# Editing a nanobody against a bacterial DinB-like protein

The target is a bacterial DinB-like domain-containing protein.

Target sequence: MRRRRVVGAKYSARAGGFAGAPRSTMQTPGREGSLSMSRWNELAHFLYGNGFWYADPIREIHGIPEEDLFATPDPGGLCILWHVGHVAHRERLHFEHIIQGADEDGLMPPECEVFGAEWVAAEEVRAAVGSAQEVLEWVRDVRIQSHQYIASLTEEDFHRPAANGPPDLTVAHWVFLTVSHGALHIGRIQLLRNAIAGRRDNPC

Starting nanobody, numbered sequentially along the chain: QVQLQESGGGLVQAGGSLRLSCAASGNTSNITLMGWYRQAPGKEREFVAGIGRRRTYYADSVKGRFTISRDNAKNTVYLQMNSLKPEDTAVYYCAASDSSSDGAYWGQGTQVTVSS

Folding the sequences together gives this model.
Amino acid sequence: MRRRRVVGAKYSARAGGFAGAPRSTMQTPGREGSLSMSRWNELAHFLYGNGFWYADPIREIHGIPEEDLFATPDPGGLCILWHVGHVAHRERLHFEHIIQGADEDGLMPPECEVFGAEWVAAEEVRAAVGSAQEVLEWVRDVRIQSHQYIASLTEEDFHRPAANGPPDLTVAHWVFLTVSHGALHIGRIQLLRNAIAGRRDNPC
Amino acid sequence: QVQLQESGGGLVQAGGSLRLSCAASGNTSNITLMGWYRQAPGKEREFVAGIGRRRTYYADSVKGRFTISRDNAKNTVYLQMNSLKPEDTAVYYCAASDSSSDGAYWGQGTQVTVSS
Repeated sequence: MRRRRVVGAKYSARAGGFAGAPRSTMQTPGREGSLSMSRWNELAHFLYGNGFWYADPIREIHGIPEEDLFATPDPGGLCILWHVGHVAHRERLHFEHIIQGADEDGLMPPECEVFGAEWVAAEEVRAAVGSAQEVLEWVRDVRIQSHQYIASLTEEDFHRPAANGPPDLTVAHWVFLTVSHGALHIGRIQLLRNAIAGRRDNPC
Repeated sequence: QVQLQESGGGLVQAGGSLRLSCAASGNTSNITLMGWYRQAPGKEREFVAGIGRRRTYYADSVKGRFTISRDNAKNTVYLQMNSLKPEDTAVYYCAASDSSSDGAYWGQGTQVTVSS
């Protein structure tokens, strides 16, 4: 009864290629529509823009039934959907508010504000969002927008201070902090997925 | 650093009402999400109600009986509890999150006892 497992299969057609990125910046390292392509842009594109391993929490949950997205191995723990939403929440906060200075108010859909807090129980997440489908659509849209934003950055852009946050931190610091943060939560999704699959033998 | 202080707990007859308050003090400028949890003896802590910038949400067991509200100027959240039942007996904890960090803040709790 442990045969049911999360399959890391592809997700919807919208996952294809992080659509919307200007073609010249995604596929032409060093080619330039600007004076030069920076190594920052190359690294950011590698980590975010090519669908490579730790860029996509949606791939990690492919095939998981909705009720399992709200499950935890421990009562009161953070559920898989929370980690998926949290990756998108912090990406949007960092890129729109911290780097670009957008107002925090209205930045997240109201039902997605819970993804900003690490103390929320799975029951609270369910009460706030109702169902996972609209959250996952929002997460996909955030990831697409993040890819498009990163693809638009020049070397000069990466060296600028972020609009909000500590004054000595640049756009590059926040982009790569965000990558690292996402990878951490993707690792946690993988552990939770495996733990929940192991519990299917004796569902509670 | 944020400190949360609950108040308004007490003993009440079934069918009665109480209003809990949770006041945040300290560096409160970045508090965004607040909520209430409760823990009955021998049970796990459970969600009661939450409030973000523009949305409130409730556990099914309290929906229609409890109302959460927030005074952003005072960084205070309230829980109006109506039609109280003995099953609502618990220590009620306030929680808050800080947008500048991933940390959570918890109050020390206030006892609510509903007698039948």

All structures and binding effects described here are computed predictions, not measurements.

## S97Y and D102N

Both edits fall in the nanobody's CDR3 loop. S97 rests against target A117 and W119, while D102 forms a salt bridge with target R90 and lies against the like-charged E118. If S97Y and D102N are made, the binder is predicted to bind far worse.

The mutant has no reliable binding pose, so the starting design remains the parent. Tyrosine may be too bulky beside target W119, though the pair also removes a charge.

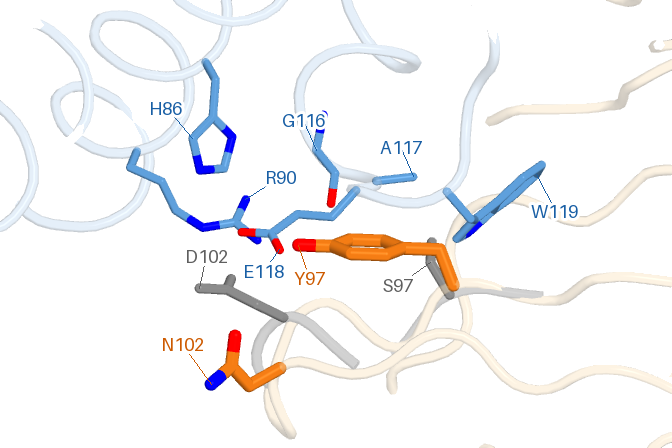
S97Y and D102N laid onto the parent's pose near target R90, A117, E118 and W119, with old side chains gray, new ones orange and target residues blue. These views use one predicted model apiece and draw its polar contacts as dashes; the text goes by what most predictions agree on, which may be fewer bonds.

## R55Q and S97Y

S97Y now accompanies an edit in CDR2, where R55 touches target P110 and E111 and hydrogen-bonds to the backbone of A128. This variant is expected to bind much more weakly.

It cannot be placed confidently and is dropped. Suspicion falls on the shared tyrosine, although neither mutant isolates it.

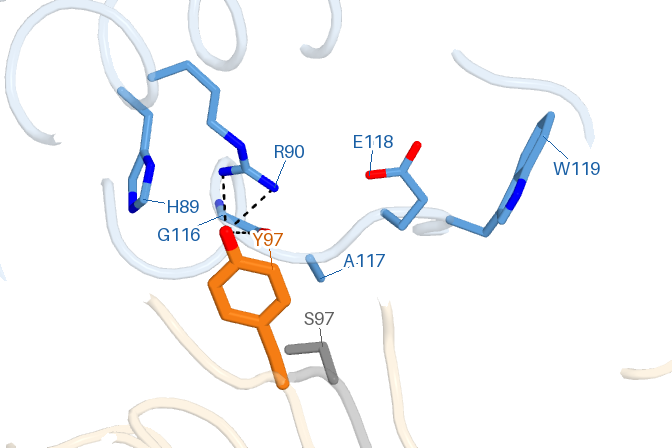
S97Y among target R90, A117, E118 and W119.

## G35E and D102Q

G35 in CDR1 grazes target W119, and binder D102 pairs with target R90. The sequence containing G35E and D102Q binds far more loosely in the prediction.

No dependable pose emerges, and the parent stays. Glutamate may fit poorly where glycine needs almost no room, but D102Q could also contribute.

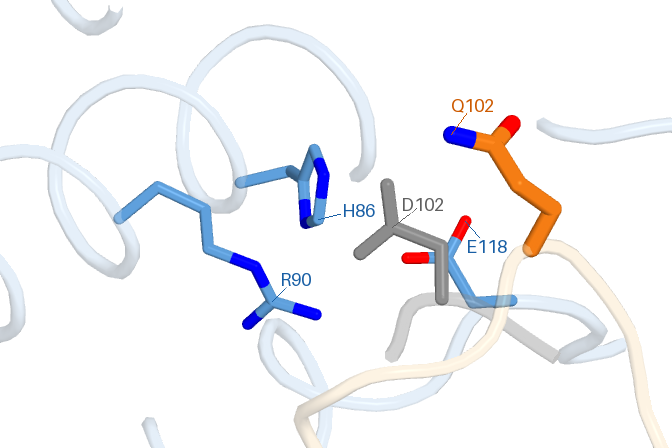
D102Q beside target H86, R90 and E118.

## Y58L and S97D

Y58 in CDR2 only brushes target A127, while binder S97 sits against target A117 and W119. Adding Y58L and S97D should make modelled binding much weaker.

The mutant lacks a credible pose and is set aside. One possibility is that aspartate brings an unwelcome negative charge near target E118.

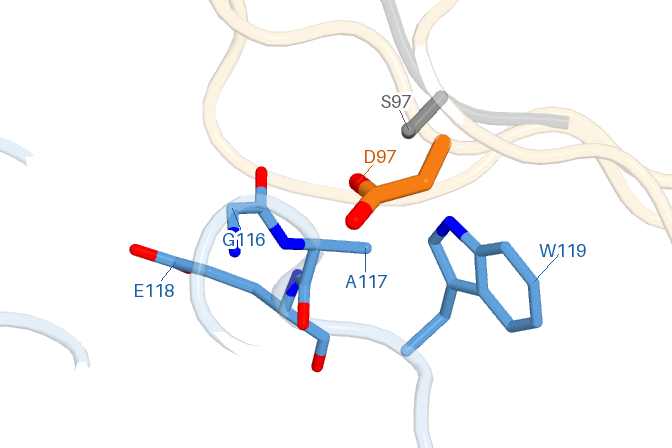
S97D overlaid on the parent's pose, with target G116, A117, E118 and W119.

## G52Y and Y58P

In CDR2, G52 and Y58 make marginal contact with target E113 and A127, respectively. If both are replaced, predicted binding becomes far worse.

With no trustworthy pose for the mutant, the parent stands. Such light contacts do not explain the loss, but removing a flexible glycine and adding a rigid proline could distort the loop.

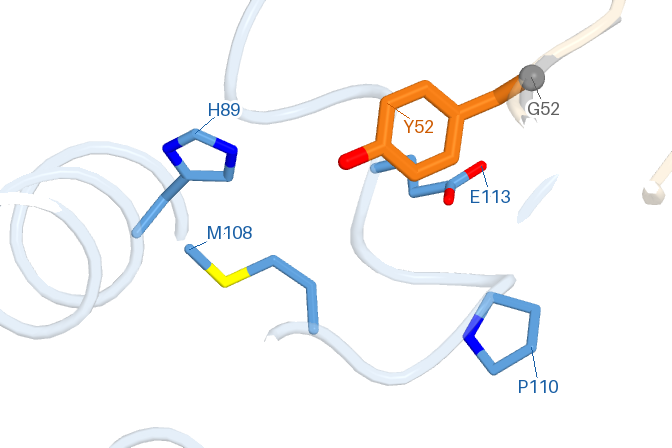
G52Y superimposed on the parent's pose near target M108, P110 and E113.

## R53K and R55H

Binder R53 forms a salt bridge with target E104 and meets E113 through packing and a backbone hydrogen bond. Binder R55 touches target P110, E111 and A128. The R53K and R55H variant is computed to bind far worse.

Its placement is uncertain, and it is discarded. Lysine keeps the positive charge and histidine can still hydrogen-bond, so the contacts offer no clear explanation.

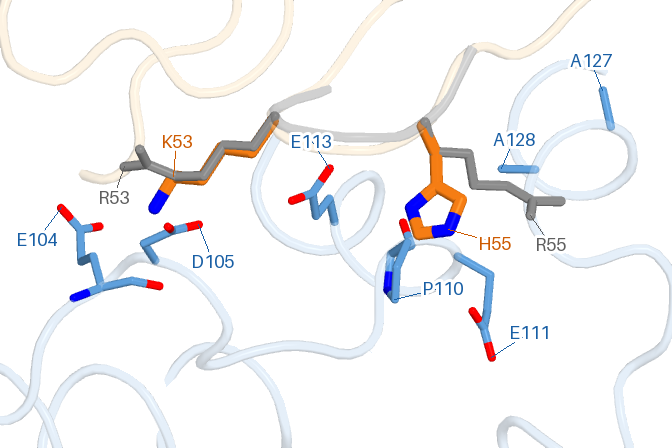
R53K and R55H laid onto the parent's pose near target E104, P110, E111, E113 and A128.

## S97T and D102L

S97T adds a methyl group beside target A117 and W119, and D102L removes the acid facing target R90. The sequence containing both has much lower predicted affinity.

No convincing complex forms, and the parent is kept. Even a small branch may crowd position 97, or leucine may suit the charged surroundings of position 102 poorly.

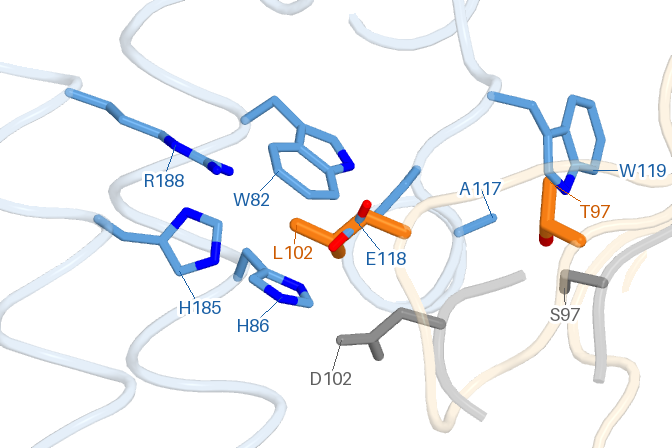
S97T and D102L on the parent's pose, with target H86, A117, E118 and W119.

## R55F and D102E

R55F puts an aromatic ring where arginine meets target P110, E111 and A128. D102E lengthens the acid lying by target R90 and E118. Adding both should make binding far tighter, according to the prediction, and this mutant becomes the parent.

The pose shifts. F55 packs against all three of arginine's partners without the hydrogen bond, while E102 leaves target R90 and E118 and just skims W119. Binder F47 gains a backbone hydrogen bond to target E123, and binder R53 a salt bridge to target E113. Binder L33, Y37 and A95 stop packing against target W119.

A ring may suit target P110, and relief from repulsion by E118 may offset the lost R90 bridge. Neither edit can be credited alone.

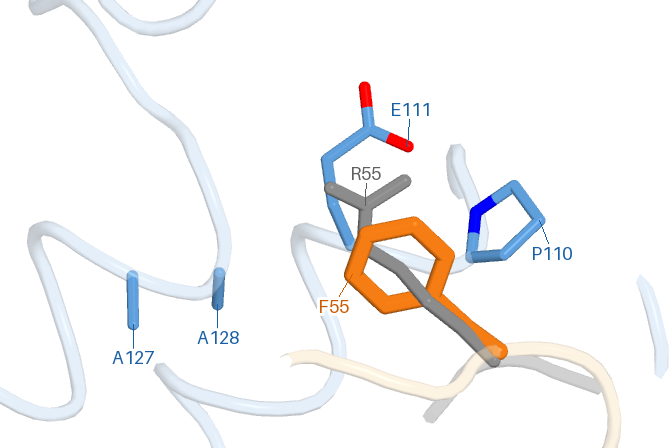
R55F beside target P110, E111, A127 and A128.

## L33R and S97M

In the new parent, L33 of CDR1 contacts target V114 and A117, and binder S97 also touches A117. If L33R and S97M are made, the binder is expected to bind far worse.

No reliable pose is found, so neither edit is kept. Arginine probably sits badly on this nonpolar patch, and methionine may overfill position 97.

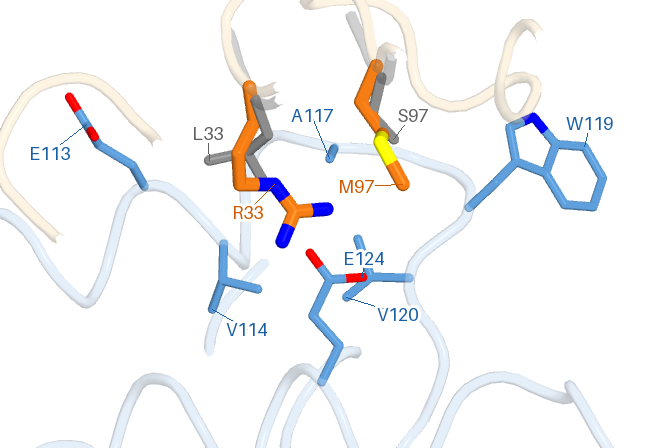
L33R and S97M overlaid on the parent's pose near target V114, A117, W119 and V120.

## Y57V and S97N

Y57 in CDR2 hydrogen-bonds to target E124 and lies along E124, A127 and A128 on a helix. Binder S97 touches target A117. The Y57V and S97N variant is predicted to bind much less well.

It has no dependable pose and is dropped. Valine lacks tyrosine's reach and hydroxyl, while asparagine enlarges position 97; either could be responsible.

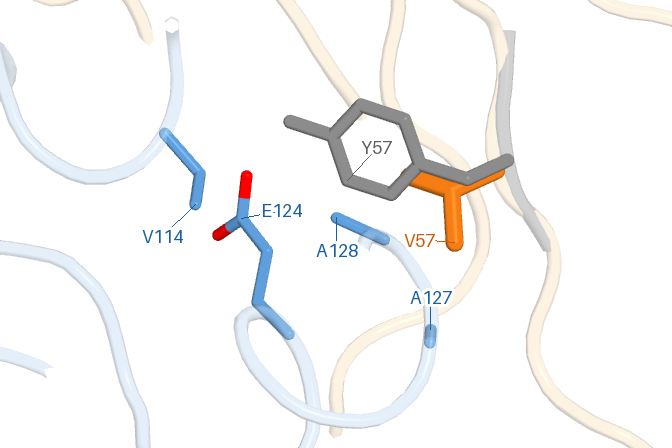
Y57V laid onto the parent's pose beside target V114, E124, A127 and A128.

## F55H and D98S

Binder F55 rests on target P110, E111 and A128, while D98 in CDR3 hardly reaches target G116, A117 and E118. The sequence containing F55H and D98S binds more tightly in the model and becomes the parent.

H55 keeps the packing and restores the hydrogen bond to target A128's backbone. S98 makes a backbone-to-backbone hydrogen bond with target E118. Binder R54 takes over R53's salt bridge to target E113, packs against P110 and hydrogen-bonds to the backbone of M108.

Histidine plausibly combines a ring with a hydrogen-bond donor, while serine removes a negative charge near an acidic residue. H55 fares badly in the earlier R53K mutant, so its surroundings or companion edit appear to matter.

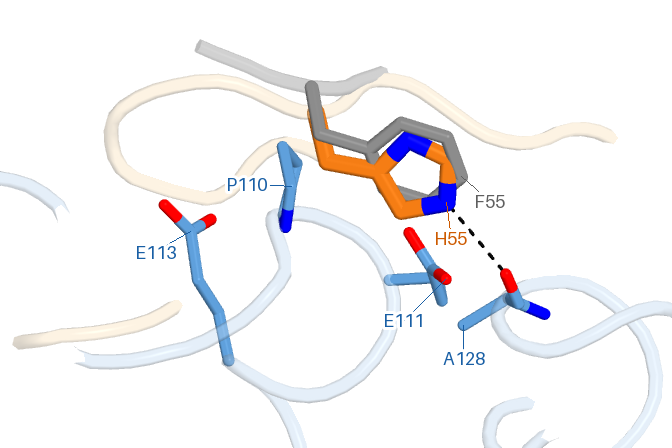
F55H with target P110, E111, E113 and A128.

## R54N and Y57V

Binder R54 now engages target M108, P110 and E113, and binder Y57 touches target V114, E124, A127 and A128. Adding R54N and Y57V should greatly weaken predicted binding, so the parent stays.

N54 retains only the backbone hydrogen bond to target E113, and V57 reaches only target A127 and A128. Binder H55 loses its hydrogen bond, and binder F47 its contact with target A127. Both replacements seem too short to reach the target's glutamates with their side chains.

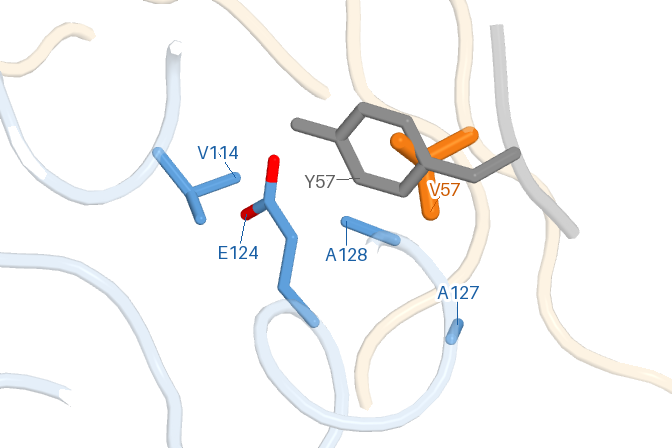
Y57V facing target V114, E124, A127 and A128.

## L33R and A104F

Binder L33 nestles against target V114, A117 and V120, and A104 in CDR3 against target W119. If L33R and A104F are made, computed binding is far worse.

The mutant cannot be positioned with confidence and is discarded. This second loss with L33R suggests the patch disfavors charge, although phenylalanine could also crowd target W119.

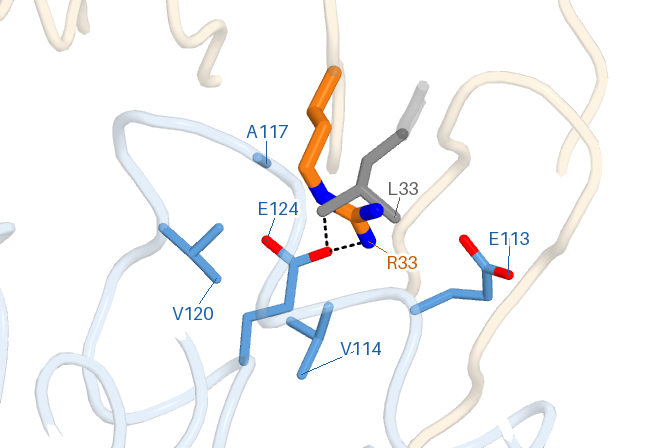
L33R among target V114, A117, V120 and E124.

## S97T and A104S

Both binder positions meet target W119: S97 hydrogen-bonds to its backbone, and A104 packs against it. The S97T and A104S variant is expected to bind far more weakly.

No credible pose results, and the parent is unchanged. Threonine's branch may disturb a close fit, or serine may be too polar at position 104.

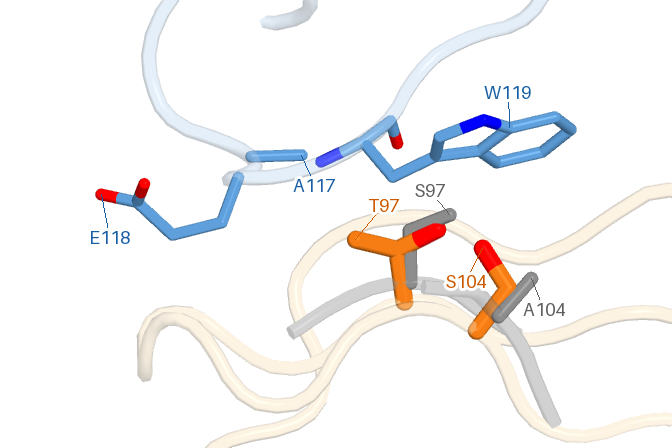
S97T and A104S superimposed on the parent's pose by target A117, E118 and W119.

## T32V and A104P

T32 in CDR1 lightly touches target A117, and binder A104 leans on target W119. The sequence containing T32V and A104P is predicted to bind more tightly and becomes the parent.

V32 now packs against target A117 and P104 keeps the W119 contact, though binder Y57 loses target V114. Swapping a hydroxyl for a methyl likely suits the nonpolar alanine, and proline may stiffen CDR3. Their contributions cannot be separated.

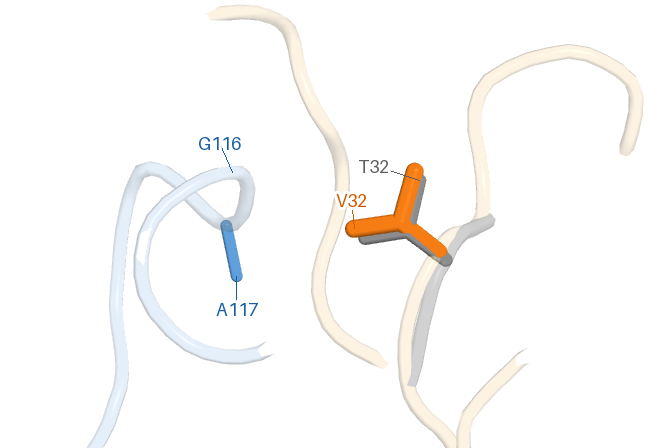
T32V next to target G116 and A117.

## R53Y and S98H

Binder R53 now forms a salt bridge with target D105, and the backbones of R53 and S98 hydrogen-bond to target E113 and E118, respectively. Adding R53Y and S98H should leave modelled binding about the same, so the parent is retained.

Y53 packs against and hydrogen-bonds to target D105, and both backbone bonds survive. Binder G103 gains a backbone hydrogen bond to target W119, while binder Y37 and W106 lose their packing there. These positions may tolerate change partly because they bind through the backbone.

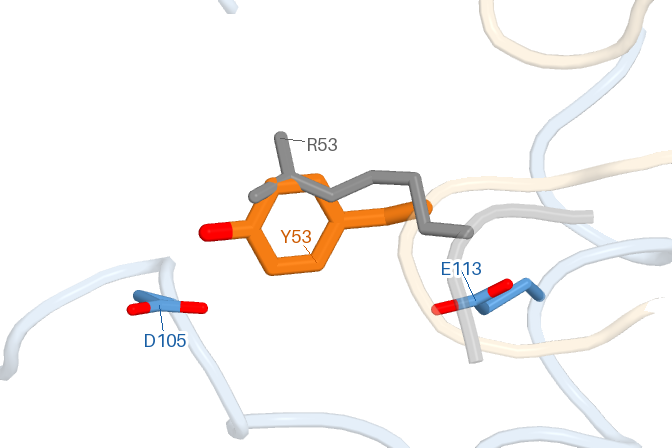
R53Y beside target D105 and E113.

## The resulting design and what the target favors

The best design carries T32V, R55H, D98S, D102E and A104P. It has a confidently modelled interface and is predicted to bind far better than the start.

Final sequence: QVQLQESGGGLVQAGGSLRLSCAASGNTSNIVLMGWYRQAPGKEREFVAGIGRRHTYYADSVKGRFTISRDNAKNTVYLQMNSLKPEDTAVYYCAASSSSSEGPYWGQGTQVTVSS

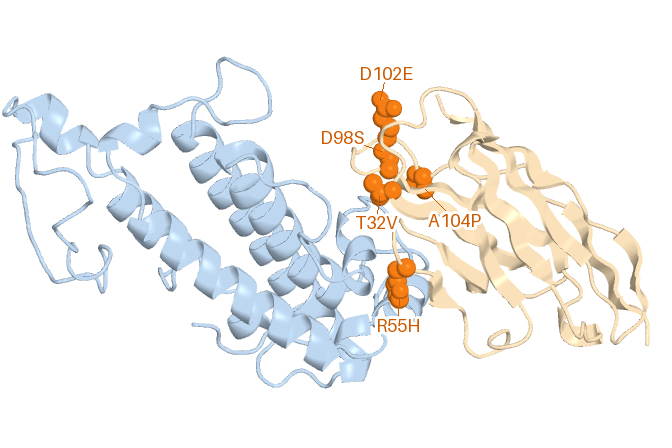
The final complex, with the target pale blue, the binder pale orange and side chains that differ from the start as orange spheres.

Because every mutant pairs two edits, preferences at single positions are inferences. The predictions favor modest nonpolar side chains over the target's V114, A117, W119 and V120 patch, supplied by binder V32, L33 and P104. Framework aromatics extend the surface, with Y37 and W106 on target W119 and F47 on target E123, E124 and A127.

In CDR2, they favor arginine at 54 to pair with target E113, a ring that can donate a hydrogen bond at 55, and tyrosine at 57 to reach target E124. In CDR3, they favor serine at 97, an uncharged residue at 98 and glutamate at 102, although the last makes no notable final contact.

The predictions argue against enlarging binder S97, charging L33 or shortening R54 and Y57. They also counsel caution at binder G35, G52 and Y58, where contact is slight yet every mutant tried has far weaker predicted binding.